Designing a minibinder against ZapA

The target is the cell division protein ZapA from Alphaproteobacteria.

Target sequence: MPNVEIEIGGRTYEVACKQGEESYLQAAAKALNTEASALVSQIGRLPEARMLLMAGLMLADRTVSLQERVSAAEARLAELENIPAPKPERVEVPVIPRAVTDSLAELAARTEALAEQVDEKLRSEET

Starting binder: SRRSRRSSAGRERAERRREKRAAEAAAARLLEEYRRAERRGGSPEELEETLRFLRFILRFLRML

Folding the sequences together gives this model.
């Protein structure tokens, strides 16, 4: 059973995988590392568990966003083919987890609060 | 063993405070970057990516 070496957030791992599955593992690791290296570049080095958790959440968020974009593109394609698409009820039933919906509302509120905190910190640093 | 356990707990608390300060600094930089890009008419992709990152930094702060 071959071992594949992957890099996530500046950390190296050896992962055993079945022969012939190495490219899938490397592709998954690359996707995770895209998020992890962006995170580390902004915050600096993090404890491993925290880095992996945050990178995983960032990747999951991107996956949900891409799924939404694919759904929208498929709906637009149906319109361009002049096929009368039924208005399925499940279009109005979001698959989005409630935590994501709450996060978006919280982001709007926290963005205003953070901007105020940042302005206060900048003012303190001038004195 | 007691010294070892106390040393580990103290190290973890110090690390969390460092992470909090780093995340706050990153949030301030990302917010400023977003505002600058918005004023200069940055691409929608740039704006969305910066705001997405800011959202996760804010989430990270809530975890600390």
């Amino acid at each position: 059973m071959p071992n594949v070496e992957i890099e996530i957030g500046g950390r190296t791992y050896e992962v055993a995988c079945k022969q012939g599955e190495e490219s899938y593992l490397q592709a998954a690791a690359k996707a995770l590392n895209t998020e992890a290296s962006a995170l580390v570049s902004q915050i600096g080095r993090l404890p491993e568990a925290r880095m992996l958790l945050m990178a995983g959440l960032m990747l999951a968020d991107r996956t949900v966003s891409l799924q939404e974009r694919v759904s929208a593109a498929e709906a637009r394609l149906a319109e361009l083919e002049n096929i009368p698409a039924p208005k399925p009820e499940r279009v109005e039933v979001p698959v989005i987890p409630r935590a994501v919906t709450d996060s978006l509302a919280e982001l709007a509120a926290r963005t205003e609060a953070l901007a105020e905190q940042v302005d206060e910190k900048l003012r303190s640093e001038e004195t | 063993s007691r010294r070892s356990r106390r040393s580990s707990a103290g190290r973890e608390r110090a690390e969390r405070r460092r992470e909090k300060r780093a995340a706050e600094a990153a949030a301030a930089r990302l917010l400023e970057e977003y505002r600058r890009a918005e004023r200069r008419g940055g691409s929608p992709e740039e704006l969305e990516e910066t705001l997405r990152f800011l959202r996760f930094i804010l989430r990270f702060l809530r975890m600390l």

All structures here are computed, and every verdict on binding is a prediction drawn from them, not a measurement.

Problem: The first mutant changes binder alanine 23 to glycine and arginine 59 to tryptophan. Ala23 grazes target Ile43, while Arg59 has no steady partner. Is it predicted to bind more strongly than the starting design?

Solution: Yes, it appears to, and both substitutions are kept. Gly23 makes no lasting contact, but Trp59 lies against target Met54 and Leu57. A broad ring covering these greasy side chains plausibly helps, though neither substitution is tested alone.

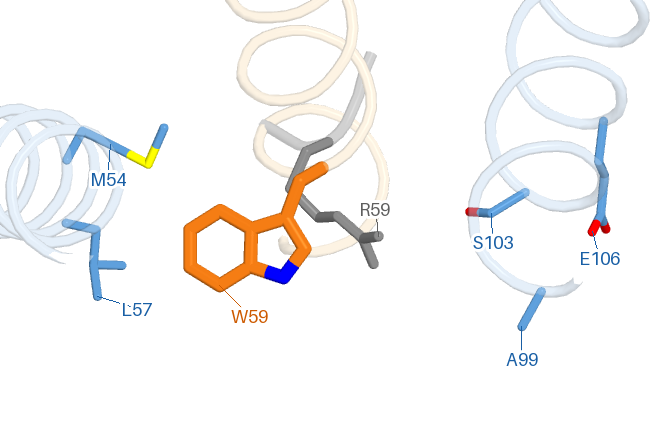
Binder arginine 59 to tryptophan near target Met54 and Leu57, with the old side chain gray, the new one orange and target residues blue. Dashes in these pictures mark polar contacts in a single prediction; some don't hold up in repeat predictions, and the text doesn't count them.

Problem: Binder Glu24 brushes target Leu114, and binder Glu49 forms a salt bridge with target Arg62. Would changing glutamate 24 to glycine and glutamate 49 to histidine improve the best design so far?

Solution: Probably not; the prediction is far worse. The binder shifts, Gly24 only skims target Glu112, and His49 barely reaches target Arg62. Losing the charge pair may hurt, as may placing flexible glycine in a helix.

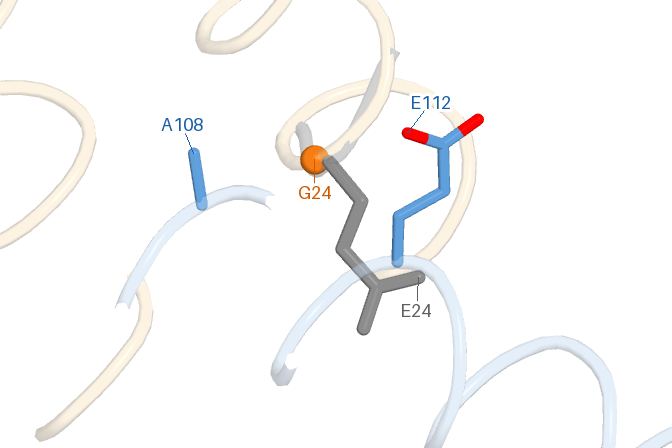
Binder glutamate 24 to glycine, with target Ala108 and Glu112.

Problem: Binder Glu49 pairs with target Arg62, while binder Arg52 pairs with target Glu35 and Asp61 and hydrogen-bonds to the backbone of target Met58. How do glutamate 49 to alanine and arginine 52 to glutamate together stack up against the best design so far?

Solution: Behind it in predicted binding. The binder moves, Ala49 has no partner, and Glu52 sits near target Asp61. Trading salt bridges for neighboring negative charges is the likely cost.

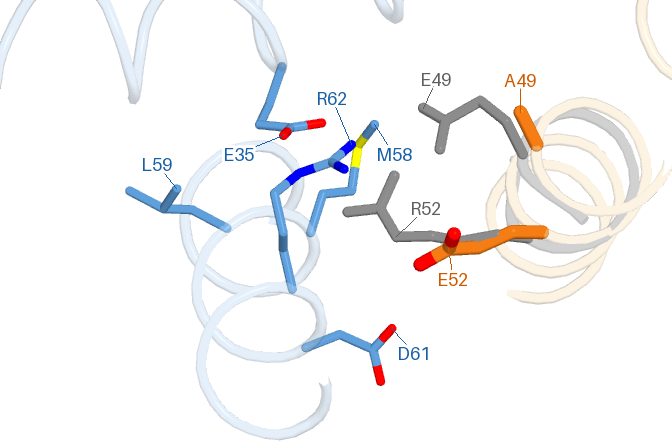
Binder glutamate 49 to alanine and arginine 52 to glutamate, with target Glu35, Asp61 and Arg62.

Problem: Binder Phe56 rests on target Met54, Leu57, Met58 and Asp61. With phenylalanine 56 to alanine, is binding expected to be less or more avid than in the best design so far?

Solution: More avidly is how this mutant is predicted to bind, so Ala56 stays. It touches only target Met58, but the binder resettles, bringing its Trp59 against target Asp61 and its Met63 against target Leu53. Although binder Arg52 loses its salt bridges, removing the ring may let the helix sit more comfortably.

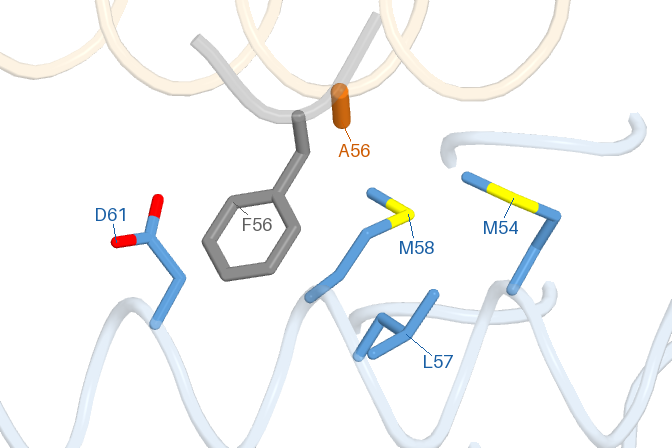
Binder phenylalanine 56 to alanine, with target Met54, Leu57, Met58 and Asp61.

Problem: Binder Arg52 now lies against target Asp61 and Arg62, and binder Phe60 against target Ile43, Leu46, Arg50 and Met54. Are arginine 52 to leucine and phenylalanine 60 to glutamate together predicted to strengthen binding?

Solution: No, it appears far weaker than in the best design so far, and no reliable arrangement of the complex emerges. A charge in the largely greasy site of Phe60 is a likely culprit, though the loss of Arg52 may contribute.

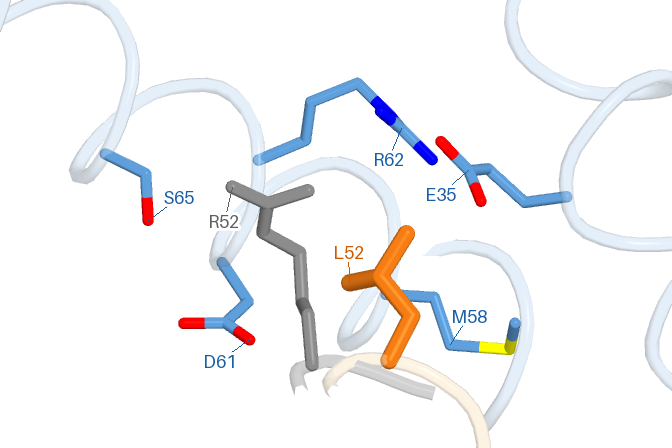
Binder arginine 52 to leucine, with target Glu35, Asp61 and Arg62.

Problem: Binder Leu31 has no steady target contact, and binder Trp59 leans on target Asp61. Would leucine 31 to isoleucine and tryptophan 59 to aspartate make a better binder?

Solution: Probably not; it looks far worse than the best design so far, and the prediction cannot place it with confidence. Aspartate would remove the ring and bring negative charge toward target Asp61, which may explain more than the conservative substitution at 31.

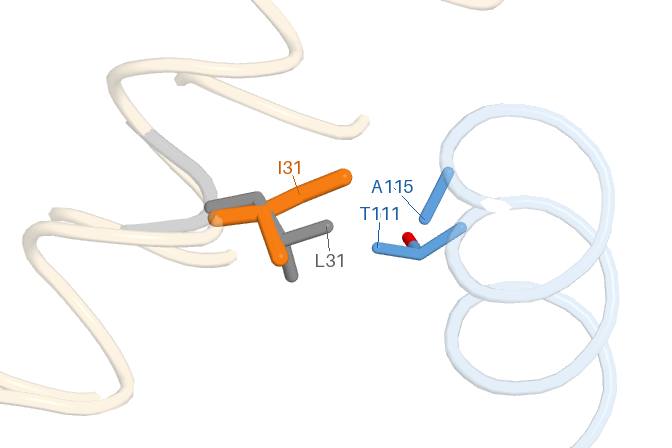
Binder leucine 31 to isoleucine, with target Thr111 and Ala115.

Problem: Binder Arg55 forms a salt bridge with target Asp61, and binder Ile57 touches target Ile43. Where does a mutant with arginine 55 to leucine and isoleucine 57 to leucine stand against the best design so far?

Solution: Far behind in predicted binding, with no trustworthy docked structure. Leucine cannot replace the salt bridge, and the altered shape at 57 may add to the trouble.

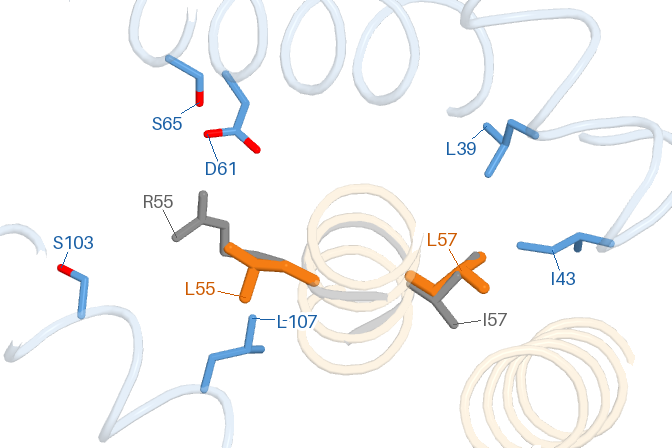
Binder arginine 55 to leucine and isoleucine 57 to leucine, with target Leu39, Ile43 and Asp61.

Problem: Binder Ala22 sits against target Ile43. Is the alanine 22 to phenylalanine mutant expected to bind less or more avidly than the best design so far?

Solution: Much less avidly, by prediction. Phe22 still touches target Ile43, but the binder is displaced. The ring is probably too large for a spot where a methyl group suffices.

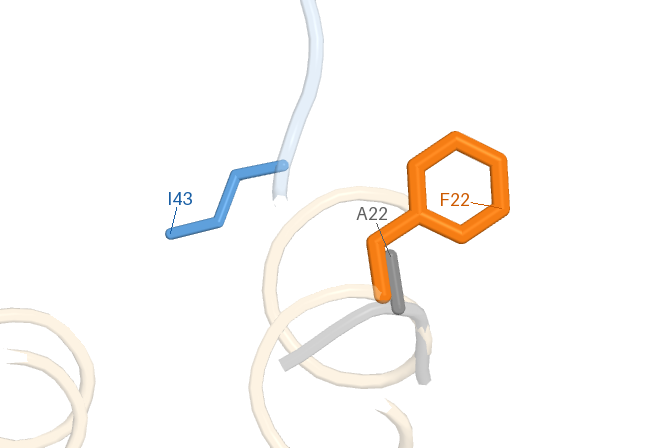
Binder alanine 22 to phenylalanine, with target Ile43.

Problem: Binder Glu19 touches target Leu46 and pairs with target Arg50, while binder Glu24 now has no steady partner. Are glutamate 19 to methionine and glutamate 24 to arginine predicted to tighten binding?

Solution: No, the mutant appears comparable to the best design so far and is not kept. Met19 spreads over target Ile43, Leu46 and Pro47, while Arg24 stays free. That packing, with new hydrogen bonds from binder Arg18 to the target backbone, may offset the lost salt bridge.

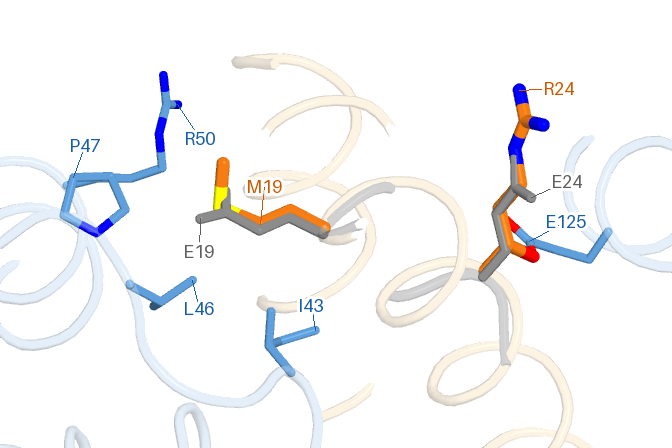
Binder glutamate 19 to methionine and glutamate 24 to arginine, with target Ile43, Leu46, Pro47 and Arg50.

Problem: Binder Arg29 hydrogen-bonds to target Gln42, and binder Arg35 has no regular contact. Would arginine 29 to tyrosine and arginine 35 to lysine improve on the best design so far?

Solution: Probably not; predicted binding looks unchanged. Tyr29 only grazes target Gln42, and Lys35 remains free. The binder shifts and its Arg18 bonds to the backbone of target Ile43 and Arg45, perhaps compensating.

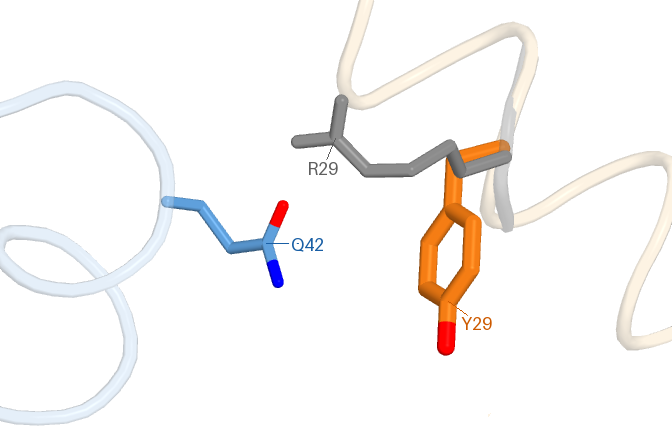
Binder arginine 29 to tyrosine, with target Gln42.

Problem: Binder Glu19 meets target Leu46 and Arg50, and binder Met63 meets target Leu53 and Met54. How does a mutant with glutamate 19 to isoleucine and methionine 63 to isoleucine compare with the best design so far?

Solution: It falls far behind in predicted binding. Ile19 touches target Leu46 and Pro47 without the salt bridge, and Ile63 keeps the partners methionine had. Since Met19 is tolerated without that bridge, the stiff, branched shape of isoleucine at either helical position may be the problem.

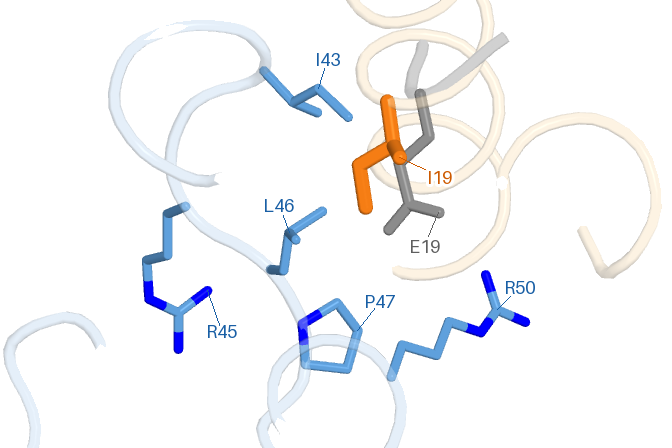
Binder glutamate 19 to isoleucine, with target Leu46, Pro47 and Arg50.

Problem: Binder Glu45 pairs with target Arg69, and binder Ala56 touches target Met58. Would glutamate 45 to histidine with alanine 56 to threonine be expected to bind less or more avidly than the best design so far?

Solution: Less avidly, according to the prediction. The binder shifts, His45 hardly reaches target Arg69, and Thr56 stays on target Met58. The lost charge pair could matter, as could extra bulk at 56, where alanine also outdoes phenylalanine.

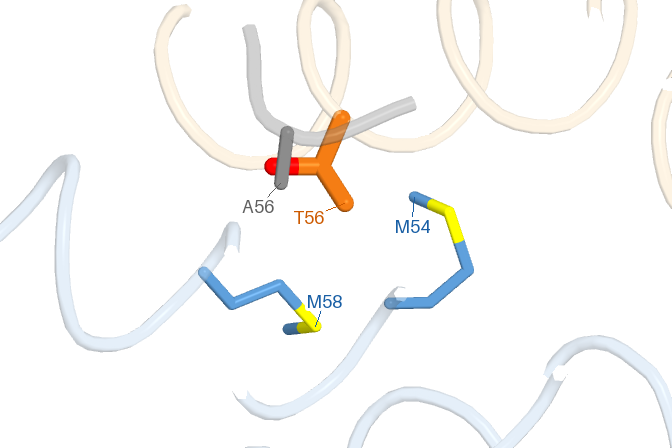
Binder alanine 56 to threonine, with target Met54 and Met58.

Problem: Binder Ile57 rests on target Ile43. Is the isoleucine 57 to phenylalanine mutant predicted to bind more strongly than the best design so far?

Solution: No, it appears to bind much more weakly. Phe57 reaches target Leu39, Gln42 and Ile43, but the binder moves and its Phe53 loses target Leu39. The ring seems to crowd its neighbor, so touching more residues need not mean a better fit.

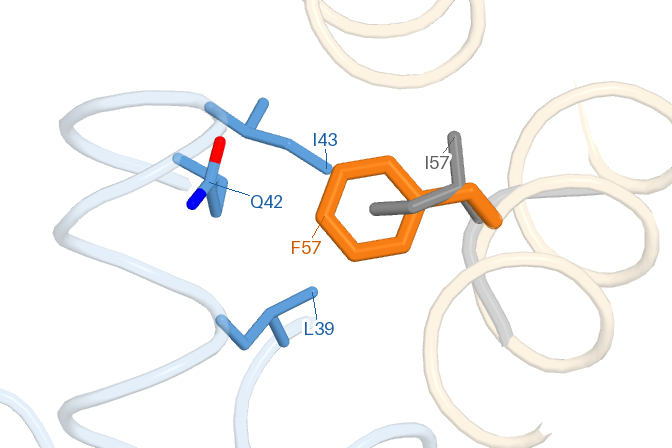
Binder isoleucine 57 to phenylalanine, with target Leu39, Gln42 and Ile43.

Problem: Binder Glu19 contacts target Leu46 and Arg50, and binder Phe60 covers target Ile43, Leu46, Arg50 and Met54. Would glutamate 19 to isoleucine and phenylalanine 60 to isoleucine improve the best design so far?

Solution: Probably not; the prediction is far worse. In the shifted complex, Ile19 touches only target Leu46, Ile60 meets target Leu39, Ile43 and Met54, and binder Leu64 leaves target Arg50. All three of these binder positions thus lose Arg50, a plausible cost that cannot be assigned to one substitution.

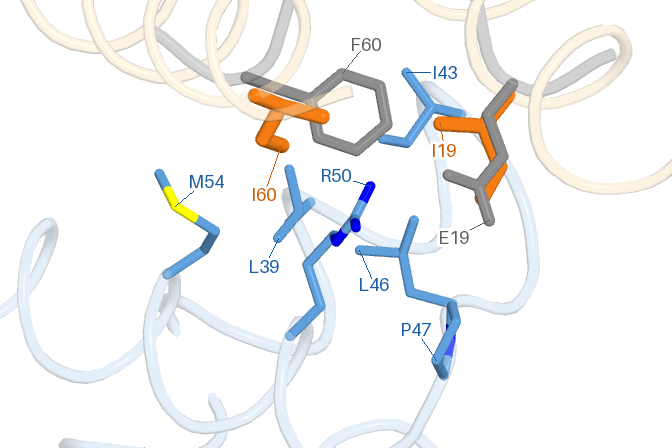
Binder glutamate 19 to isoleucine and phenylalanine 60 to isoleucine, with target Ile43, Leu46, Arg50 and Met54.

Problem: Binder Arg55 pairs with target Asp61. How does arginine 55 to methionine, on its own, measure up to the best design so far?

Solution: Far behind it in modelled binding. Met55 merely brushes target Leu107 and Thr111 as the binder shifts. Binder Arg52 picks up a salt bridge to target Asp61, apparently without making up the loss. Together with the leucine mutant, this suggests that position 55 needs its positive charge.

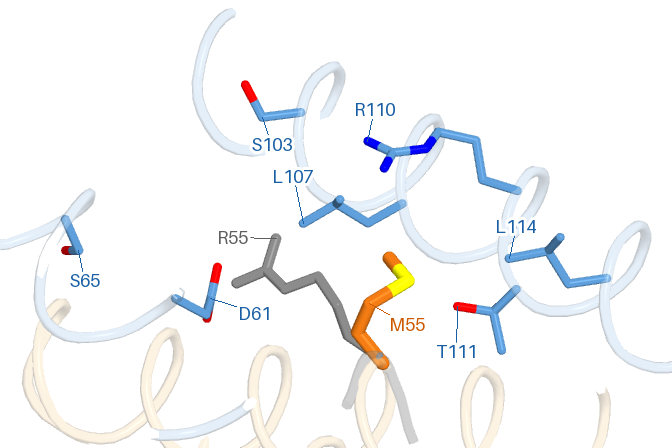
Binder arginine 55 to methionine, with target Asp61, Leu107 and Thr111.

Problem: Binder Phe53 lies on target Ala38, Leu39, Gln42 and Met58, and binder Met63 on target Leu53 and Met54. With phenylalanine 53 to methionine and methionine 63 to leucine, is the mutant expected to bind less or more avidly than the best design so far?

Solution: More avidly, by prediction, and both substitutions are carried forward. Met53 retains those partners except target Leu39, and Leu63 retains both of its own. The binder resettles so that its Leu30 meets target Gln42 and its Arg52 bonds to target Asp61 and Ser65. Flexible methionine may ease the fit, and leucine suits a helix better than isoleucine, but their shares are unknown.

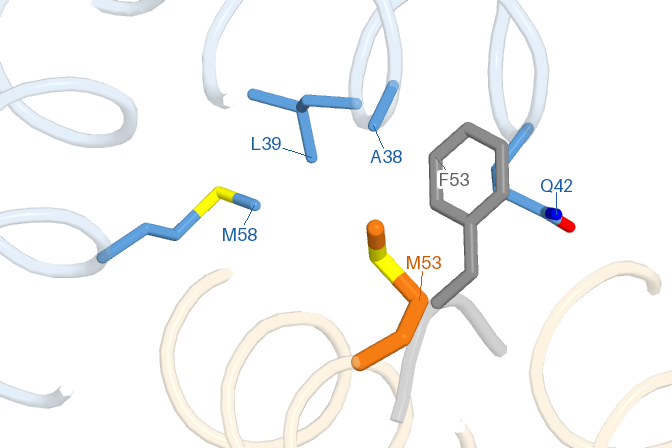
Binder phenylalanine 53 to methionine, with target Ala38, Leu39, Gln42 and Met58.

Problem: Neither Ser8 nor Glu45 of the binder now touches the target steadily. Are serine 8 to proline and glutamate 45 to aspartate predicted to strengthen binding?

Solution: No, it appears comparable, and the best design so far stands. Pro8 makes no contact, while Asp45 pairs with target Arg69 in a shifted complex. This salt bridge is perhaps too exposed to water to add much.

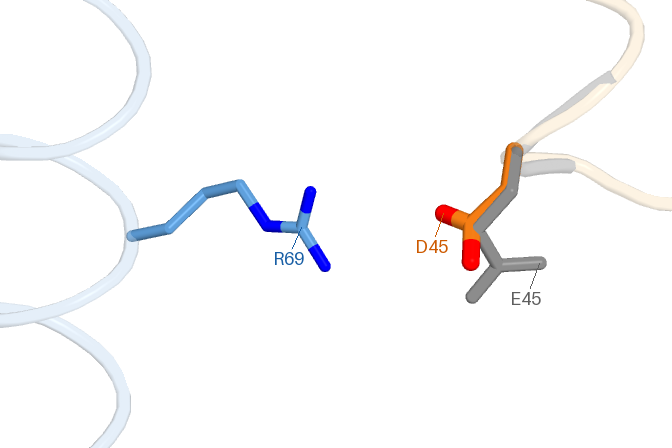
Binder glutamate 45 to aspartate, with target Arg69.

Problem: Binder Arg36 and Arg62 both lack steady target contacts. Would arginine 36 to aspartate and arginine 62 to alanine make the binder better?

Solution: Probably not; it is predicted to match the best design so far and is set aside. Neither new residue engages the target, which likely explains why the changes in charge matter so little.

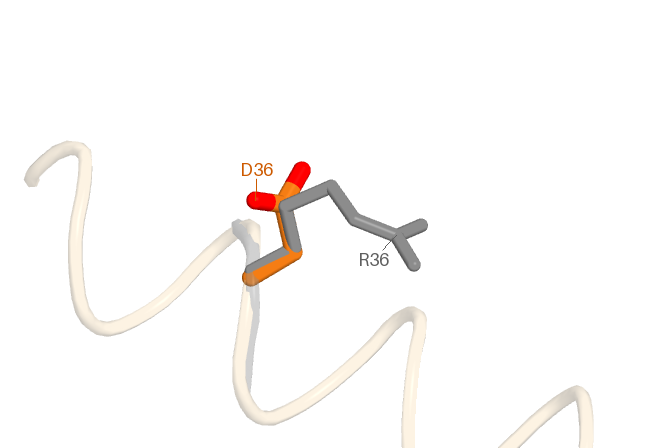
Binder arginine 36 to aspartate, with no target residue near enough to draw.

Problem: Binder Glu32 and Glu38 have no lasting target partners. How do glutamate 32 to alanine and glutamate 38 to lysine stack up against the best design so far?

Solution: Roughly level in predicted binding, so neither is kept. Ala32 stays free and Lys38 grazes target Ala108. The binder shifts, its Leu31 meeting target Ala115 and its Tyr34 bonding to target Thr111, yet these contacts bring no evident gain.

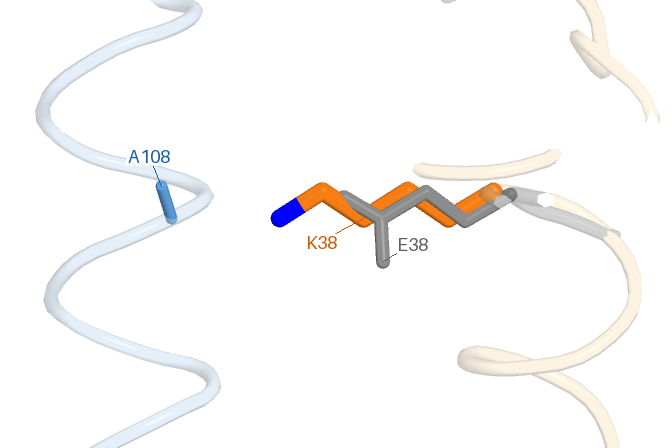
Binder glutamate 38 to lysine, with target Ala108.

The best design overall carries alanine 23 to glycine, phenylalanine 53 to methionine, phenylalanine 56 to alanine, arginine 59 to tryptophan and methionine 63 to leucine. It is predicted to bind far better than the starting design, with a confidently modelled interface.

Final binder: SRRSRRSSAGRERAERRREKRAGEAAAARLLEEYRRAERRGGSPEELEETLRMLRAILWFLRLL

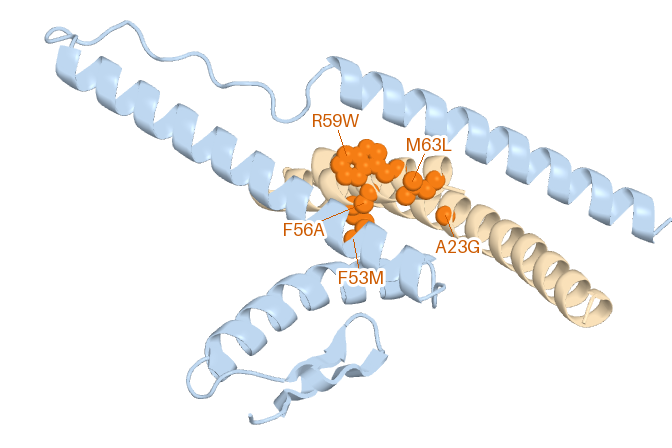
The final complex, with the target pale blue, the binder pale orange and side chains that differ from the start as orange spheres.

The predictions favor a binder whose second helix lays hydrophobic side chains along the target surface from Ala38 to Met58. On the binder, that means Phe60 over target Ile43, Leu46, Arg50 and Met54, Trp59 by target Leu57 and Asp61, and Met53 and Leu63 on either side, though these residues are tested only in paired substitutions. Small residues are favored at binder 56, facing target Met58, and binder 22, facing target Ile43, while binder 57 does best as isoleucine. Binder leucines 31, 51, 54 and 58 also meet a second target patch around Leu104 to Ala108, whose contribution is not isolated.

Among charges, the predictions most clearly favor binder Arg55 against target Asp61, with support for keeping binder Arg52 beside it and binder Glu49 against target Arg62. Binder 19 accepts glutamate or methionine. They disfavor aromatic rings at binder 22, 56 and 57 and a greasy residue at 55. Mutants with acids at binder 52, 59 or 60, or isoleucine at 19, 60 or 63, also fare poorly, while changes confined to positions away from the target make little predicted difference.